# A minibinder against a Streptomyces histidine kinase

The starting design was a 65-residue helical minibinder that rested its first two helices and neighbouring loops against a histidine kinase from Streptomyces. The target sequence may represent a single domain of that protein.

Target: MGASRWIYFTDKNTDPQAALDELREQVFEQSWRHREPSLQTLSDLMDSGILEEEGGTHSIIDVDRMIVTADIDAEEDGTVRLVTPQEIIEYFGAAKPTRDDIERAYKTSASDIPPTFRGSGCCAPVYDENGNAAGLVFWGMTGD

Starting design: NPPIPDDDLEVYINILVGNPGATVEAILDFFKRLSGMTPEARERVRAEVLRMVAERDARLRRAAQ

Folding the sequences together gives this model.
């Protein structure tokens, strides 16, 4: 089975559920809304049956619910987990990773970075070059 | 394990409390499972989480009126 990884950044640095919702709407608007007249809203897409036939959107649309756990084994289909500070150091090589740190690690070491299950995602804080919180990153994996 | 800096803990508290569906129990369990927290940091995090969730919930109740 093939799987595809996705990654999205936002400047919103609190309220991760709202940030997730906003990114999902942006992807719908950019990639799905124009495909058919019946797709006026994200809810239309979710209700259409198209995703069941195609195995998802291969994007952040495939996850919709933030969960709070430090346990990687608690990942469930459709959920997004905020990774721990120790995981950030392990995955991105810095305690306060910038967007560039994260993009570099994801490009070169994606197989070592969870999630390990299709249909789930992860979230982490993103920092500016001064070490101040500057947003969130969401990433995940969707299978066919 | 080296201690997690207080400003990193504050970033995490803000993110977790910023999720209106996150219960105090779930947030505190997240921190309980972290390595690198001193007993003093755990006490401060608990107090701060309790305070911030109470403020969040009060705001949500006012907005619902």

All structures and binding outcomes described here were computed, and none was measured.

On binder helix 1, Y12 lay against target L82, T84, P85, I88 and P125 and hydrogen-bonded to the backbone of V83. Binder V11, I15 and L16 extended this largely nonpolar contact, while D7 and D8 formed salt bridges with target K96. From helix 2, F30 covered target V68, T69, A70 and T84. Each design below was made from the baseline, meaning the best design up to that point, and compared with it.

## Helix 1 and the loop that follows it

In silico, D to P at position 8 with Y to R at position 12 sharply lowered affinity for the target. The baseline had paired D8 with target K96 and set Y12 among target L82, P85 and I88, but the variant could not be placed reliably. Proline can disturb a helix, and arginine would bring a charge to a nonpolar patch, so either substitution may have contributed.

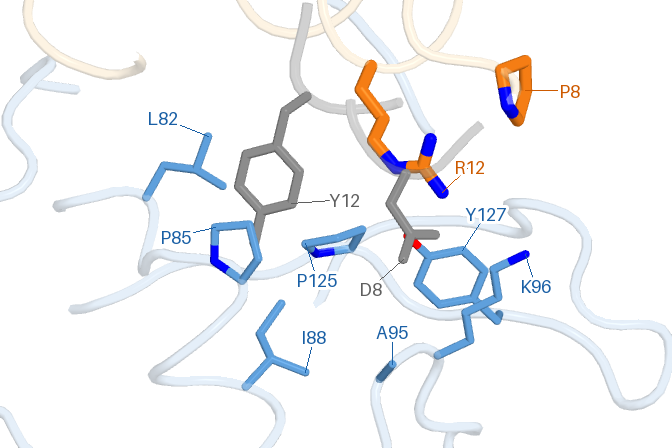
D to P at position 8 and Y to R at position 12 are overlaid on the earlier pose near target L82, P85 and K96, with old side chains gray, new ones orange and target residues blue. These views use one predicted model apiece and draw its polar contacts as dashes; only those that persist from model to model count as bonds in the text.

As for Y to W at position 12 with A to G at position 26, the binder ended up with weaker predicted binding. No dependable pose emerged. The larger ring may have fitted poorly where tyrosine bonded to the backbone of target V83. Glycine, meanwhile, removed the methyl group that had touched target V68 and may have loosened helix 2.

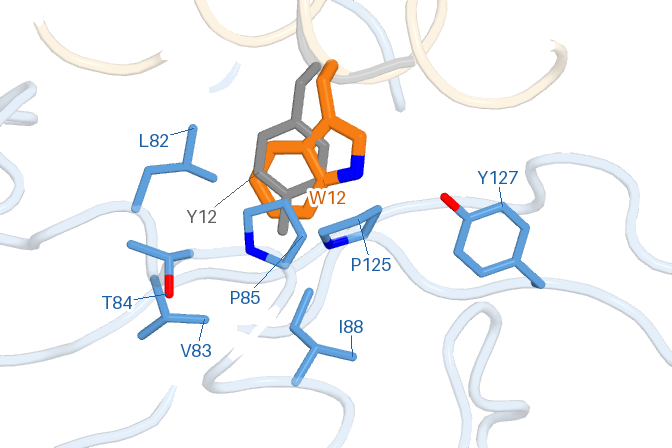
Y to W at position 12 is shown among target L82, V83, P85 and P125.

G to S at position 18 with M to R at position 52 had a neutral influence on modelled binding. G18 had only grazed target D15 and P16, whereas serine rested on D15 and hydrogen-bonded to its backbone. Position 52, on helix 3, made no lasting target contact in either form. The new bond may have done little more than replace one to water.

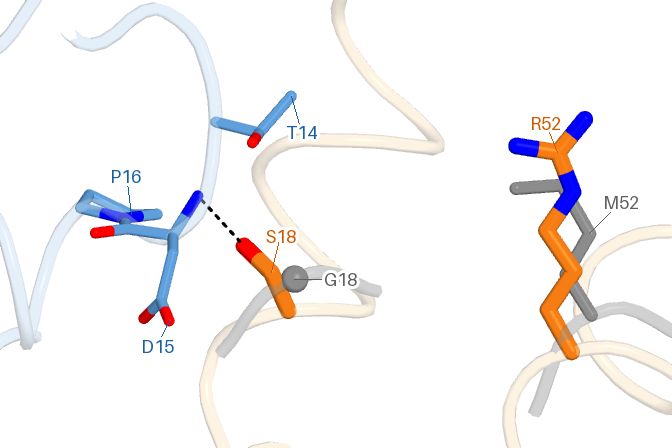
G to S at position 18 and M to R at position 52 appear with target T14, D15 and P16.

Introducing N to Y at position 19 greatly decreased the binder's predicted affinity. The asparagine had leaned on target P16 from the loop after helix 1, and the variant had no trustworthy pose. A bulky ring may have been hard to accommodate there. The starting design remained the baseline.

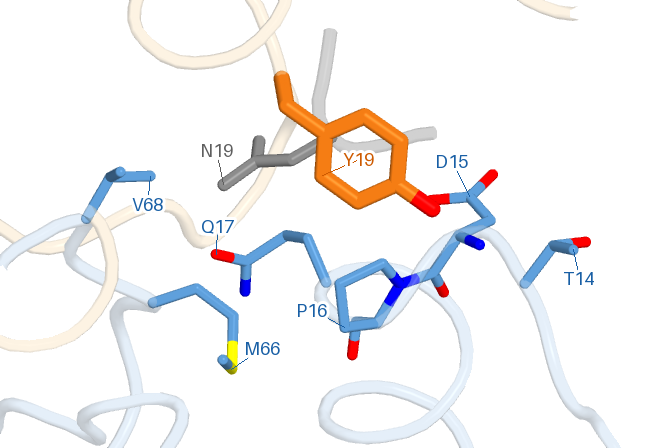
N to Y at position 19 is overlaid on the earlier pose beside target P16, Q17 and M66.

If tested, A to F at position 22 should come out ahead of the baseline. Alanine had scarcely reached target V68, while phenylalanine spread across M66, I67 and V68. Binder A26 lost its own contact with V68, but covering this hydrophobic stretch of target loop with a ring probably more than compensated. The design with F22 became the baseline.

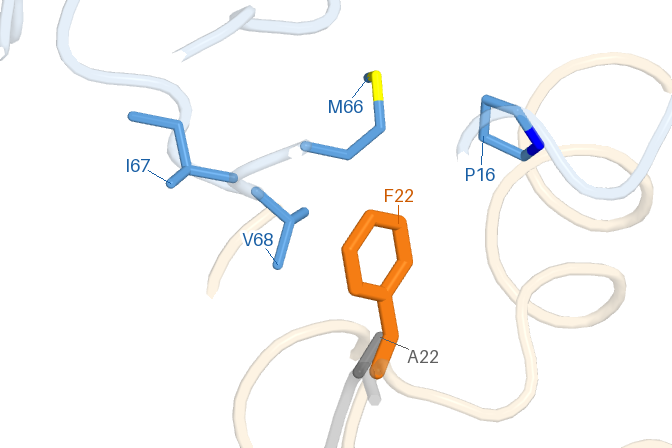
A to F at position 22 is shown with target M66, I67 and V68.

The variant with D to V at position 8 was predicted to bind the target better. In the current baseline, D8 lay against target K96 and hydrogen-bonded to Y127. Valine gave up that bond, stayed against K96 and also reached P85. A compact nonpolar side chain plausibly suited the proline ring and the hydrocarbon stem of the lysine. V8 was carried forward alongside F22.

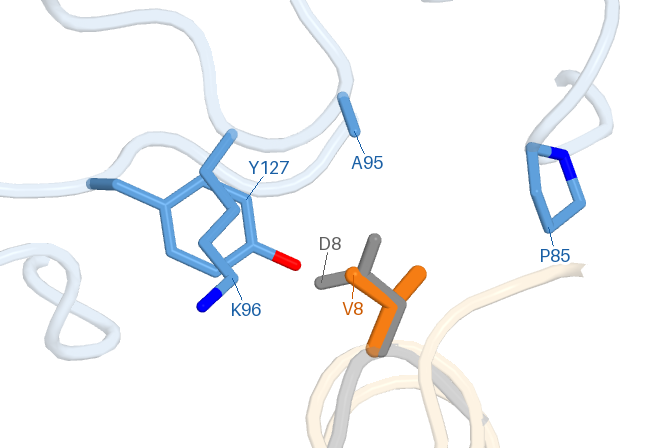
D to V at position 8 is shown with target P85, A95, K96 and Y127.

## Around target L82 to Q86

In silico, S to P at position 35 did not appreciably alter affinity. Serine, in the loop after helix 2, had hydrogen-bonded to target Q86, and proline rested against the same residue instead. Exchanging a polar contact for a packing contact seemed an even trade, and the baseline kept S35.

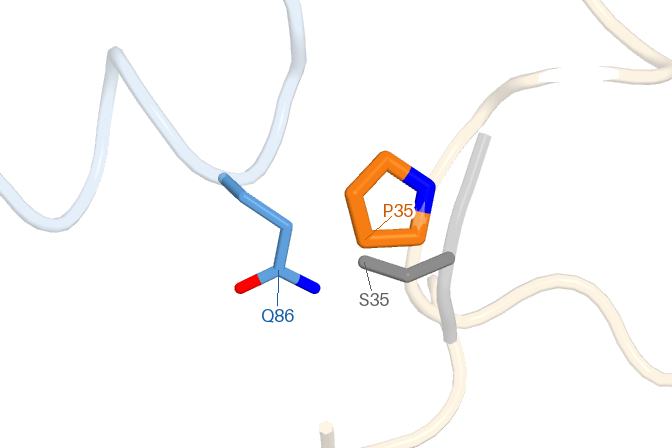
S to P at position 35 is shown beside target Q86.

As for Y to S at position 12 with N to T at position 14, the binder ended up binding worse in the model. Serine only brushed target P85, leaving behind the tyrosine's broad packing and its bond to the V83 backbone. Binder position 14 hardly met target T14 before or after, and binder V8 gained a contact with target A95. Loss of the ring was the likelier cause, although the substitutions were not tested separately.

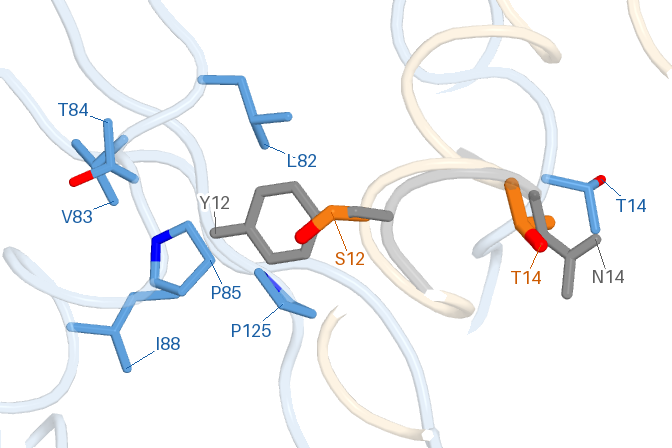
Y to S at position 12 and N to T at position 14 appear with target T14, V83, P85 and P125.

Within the binding region, F to W at position 30 with L to V at position 34 had a neutral influence on predicted binding. Tryptophan kept target V68 and T84 but exchanged T69 and A70 for I72 and L82. The shorter valine held target P85 and let go of T84. Elsewhere, binder Y12 lost target I88, and binder L16 lost target V68. The packing seemed to be redistributed without net benefit, and neither substitution was kept.

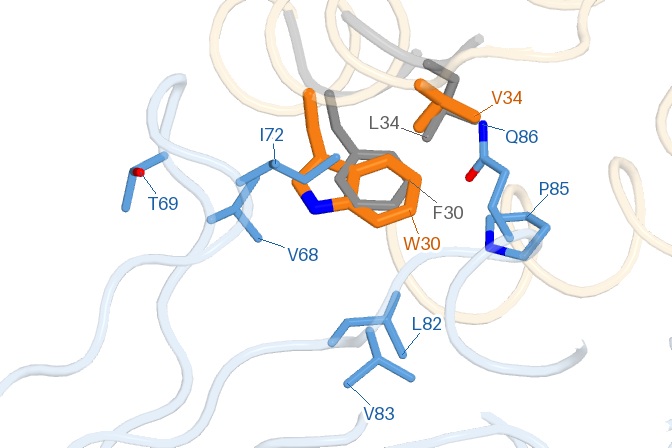
F to W at position 30 and L to V at position 34 appear with target V68, I72, L82 and P85.

Introducing L to Q at position 34 left computed affinity essentially unchanged. Leucine had touched target T84 and P85, and glutamine retained only T84. This loop position evidently accepted a neutral polar side chain, suggesting that its contact with P85 contributed little. L34 stayed.

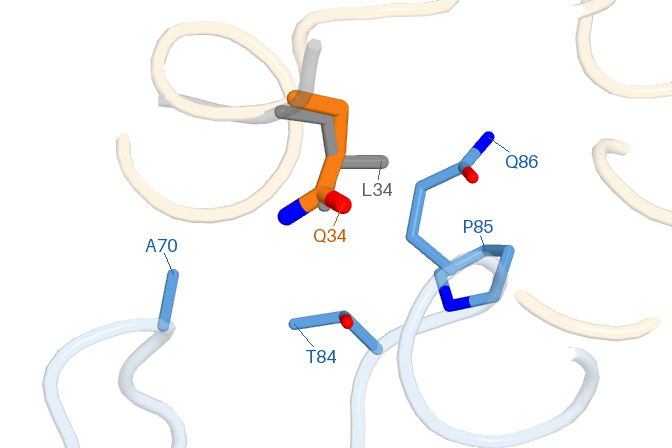
L to Q at position 34 is shown near target T84, P85 and Q86.

If tested, Y to R at position 12 with L to A at position 34 should come out far behind the baseline. Both original residues had lain against target T84 and P85, and without them no reliable pose was found. Both designs containing R12 thus fared very poorly, which pointed to a cost of placing charge on this nonpolar patch, though each carried another substitution.

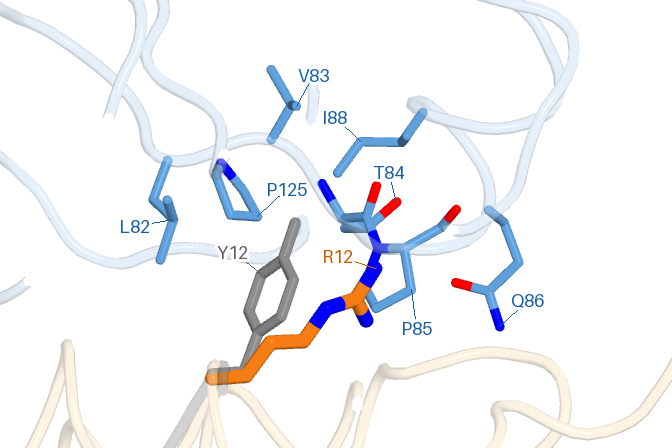
Y to R at position 12 is overlaid on the earlier pose among target L82, V83, P85 and I88.

The variant with I to V at position 15 and F to Y at position 30 was predicted to bind about as well as the baseline. Valine kept target P16, L82 and L136 but lost P125. Y30 traded packing on target T84 for L82 and hydrogen-bonded to the backbones of L82 and V83, while binder A26 regained target V68. Gains and losses may have cancelled, or each may have been small. The baseline stood.

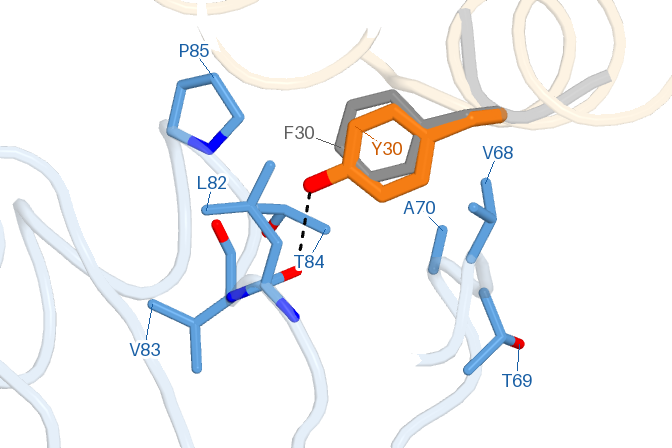
F to Y at position 30 is shown with target V68, A70, L82 and V83.

In silico, S to N at position 35 made no real difference to affinity. A hydrogen bond to target Q86 persisted, now made through the backbone of the binder's asparagine. With serine, proline and asparagine all faring alike, this position appeared undemanding, and S35 was retained.

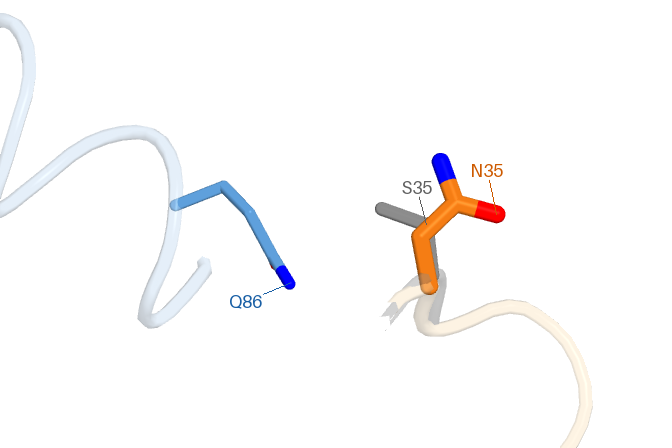
S to N at position 35 is shown beside target Q86.

## The target's N-terminal region and the surrounding interface

As for P to H at position 20, the binder ended up with about the same predicted binding as before. Proline had skimmed target D15. Histidine hydrogen-bonded to it through both backbone and side chain and lay against target Q17 and A18, while binder N19 gained a bond to the Q17 backbone. The added contacts brought no clear advantage, perhaps because these polar groups were already well served by water. The substitution was not kept.

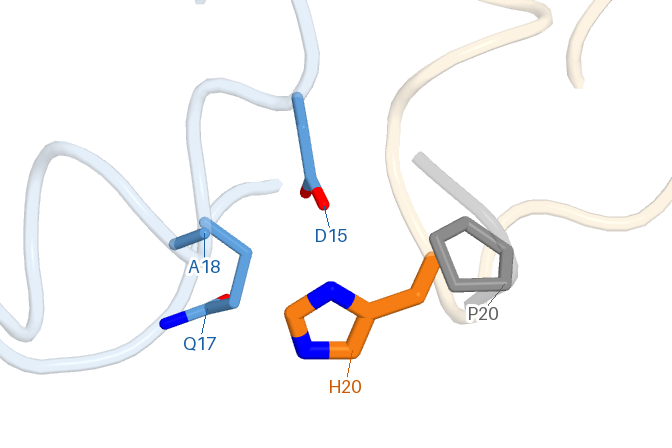
P to H at position 20 is shown with target D15, Q17 and A18.

D to Y at position 7, within the binder's first helix, had a neutral influence on modelled binding. The salt bridge to target K96 gave way to packing against Y127 and N132 and a hydrogen bond to the A133 backbone. Binder P5 also met target A95. The new contacts apparently just repaid the lost charge pair, and D7 remained.

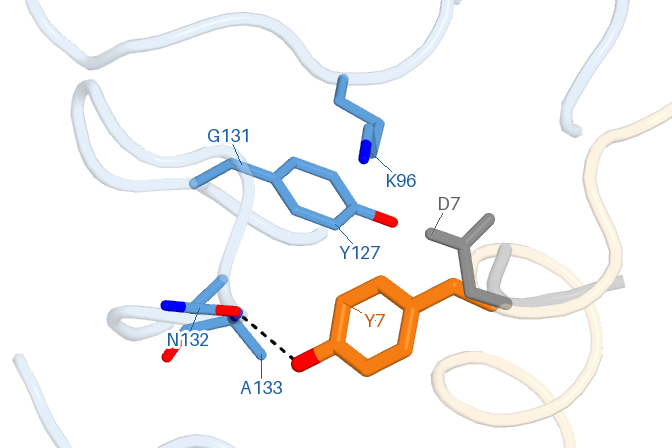
D to Y at position 7 is shown with target K96, Y127, N132 and A133.

Introducing F to Y at position 22 with L to R at position 34 decreased predicted affinity. Y22 kept target V68 but lost M66. R34 replaced leucine's packing with a bond from its backbone to target T84, and brought its positive charge near target R81. Helix 1 contacts shifted too: binder P5 and V8 gained target A95, but V8 lost target P85, and binder I15 lost target L82 and P125. Repulsion and poorer hydrophobic coverage were both plausible causes, and the design was set aside.

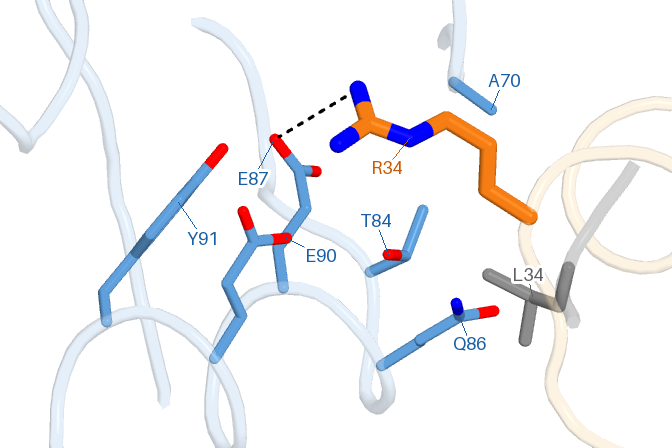
L to R at position 34 is shown near target T84, Q86 and E87, with the old binder overlaid on the new pose.

If tested, I to K at position 15 with V to A at position 24 should come out ahead of the baseline. Lysine kept isoleucine's contacts with target P16 and L136, gave up L82 and P125, and hydrogen-bonded to the N13 side chain and the backbones of N13 and T14. Binder V11 lost target Y127, and binder N19 lost target P16. Lysine plausibly suited this boundary because its stem could pack while its amino group reached a polar loop. Position 24 had no persistent target contact either way, but an indirect contribution could not be excluded. Both substitutions were kept.

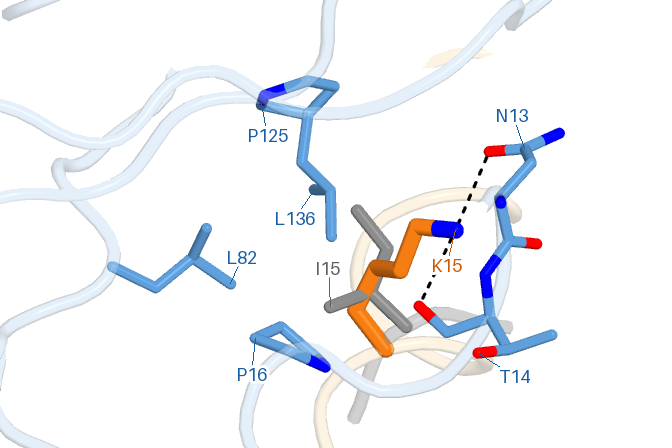
I to K at position 15 is shown with target N13, T14, P16 and L136.

## What this target wants from a binder

The best design overall combined V8, K15, F22 and A24. It was predicted to bind far better than the starting design, and its interface was modelled with confidence.

Final design: NPPIPDDVLEVYINKLVGNPGFTAEAILDFFKRLSGMTPEARERVRAEVLRMVAERDARLRRAAQ

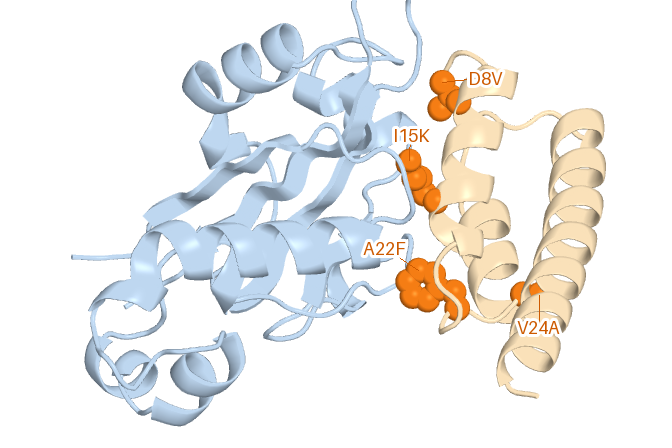
The whole final complex is shown with the target pale blue, the binder pale orange and the side chains that differ from the start as orange spheres.

The predictions favored an interface built around binder Y12, with its ring on the target patch of L82, P85, I88 and P125 and a hydrogen bond to the V83 backbone. Binder I4, V11 and L16 supplied nonpolar support, along with an aromatic residue at position 30, where designs with F, W or Y fared alike. The clearest preferences were for phenylalanine at position 22, over target M66 to V68, and valine at position 8, against target P85 and K96. Lysine at position 15, reaching target N13 and T14, was favored in company with A24.

Binder positions 7, 18, 20 and 35 tolerated the alternatives tried, and extra hydrogen bonds did not by themselves ensure better predicted binding. The predictions argued against tyrosine at position 19 and against every design that replaced Y12, especially with arginine. P8, G26, Y22 and R34 appeared only in unfavorable pairs, so with less certainty the predictions also favored keeping helix-disrupting residues out of the binding helices, keeping the ring at position 22 nonpolar, and keeping positive charge away from target R81.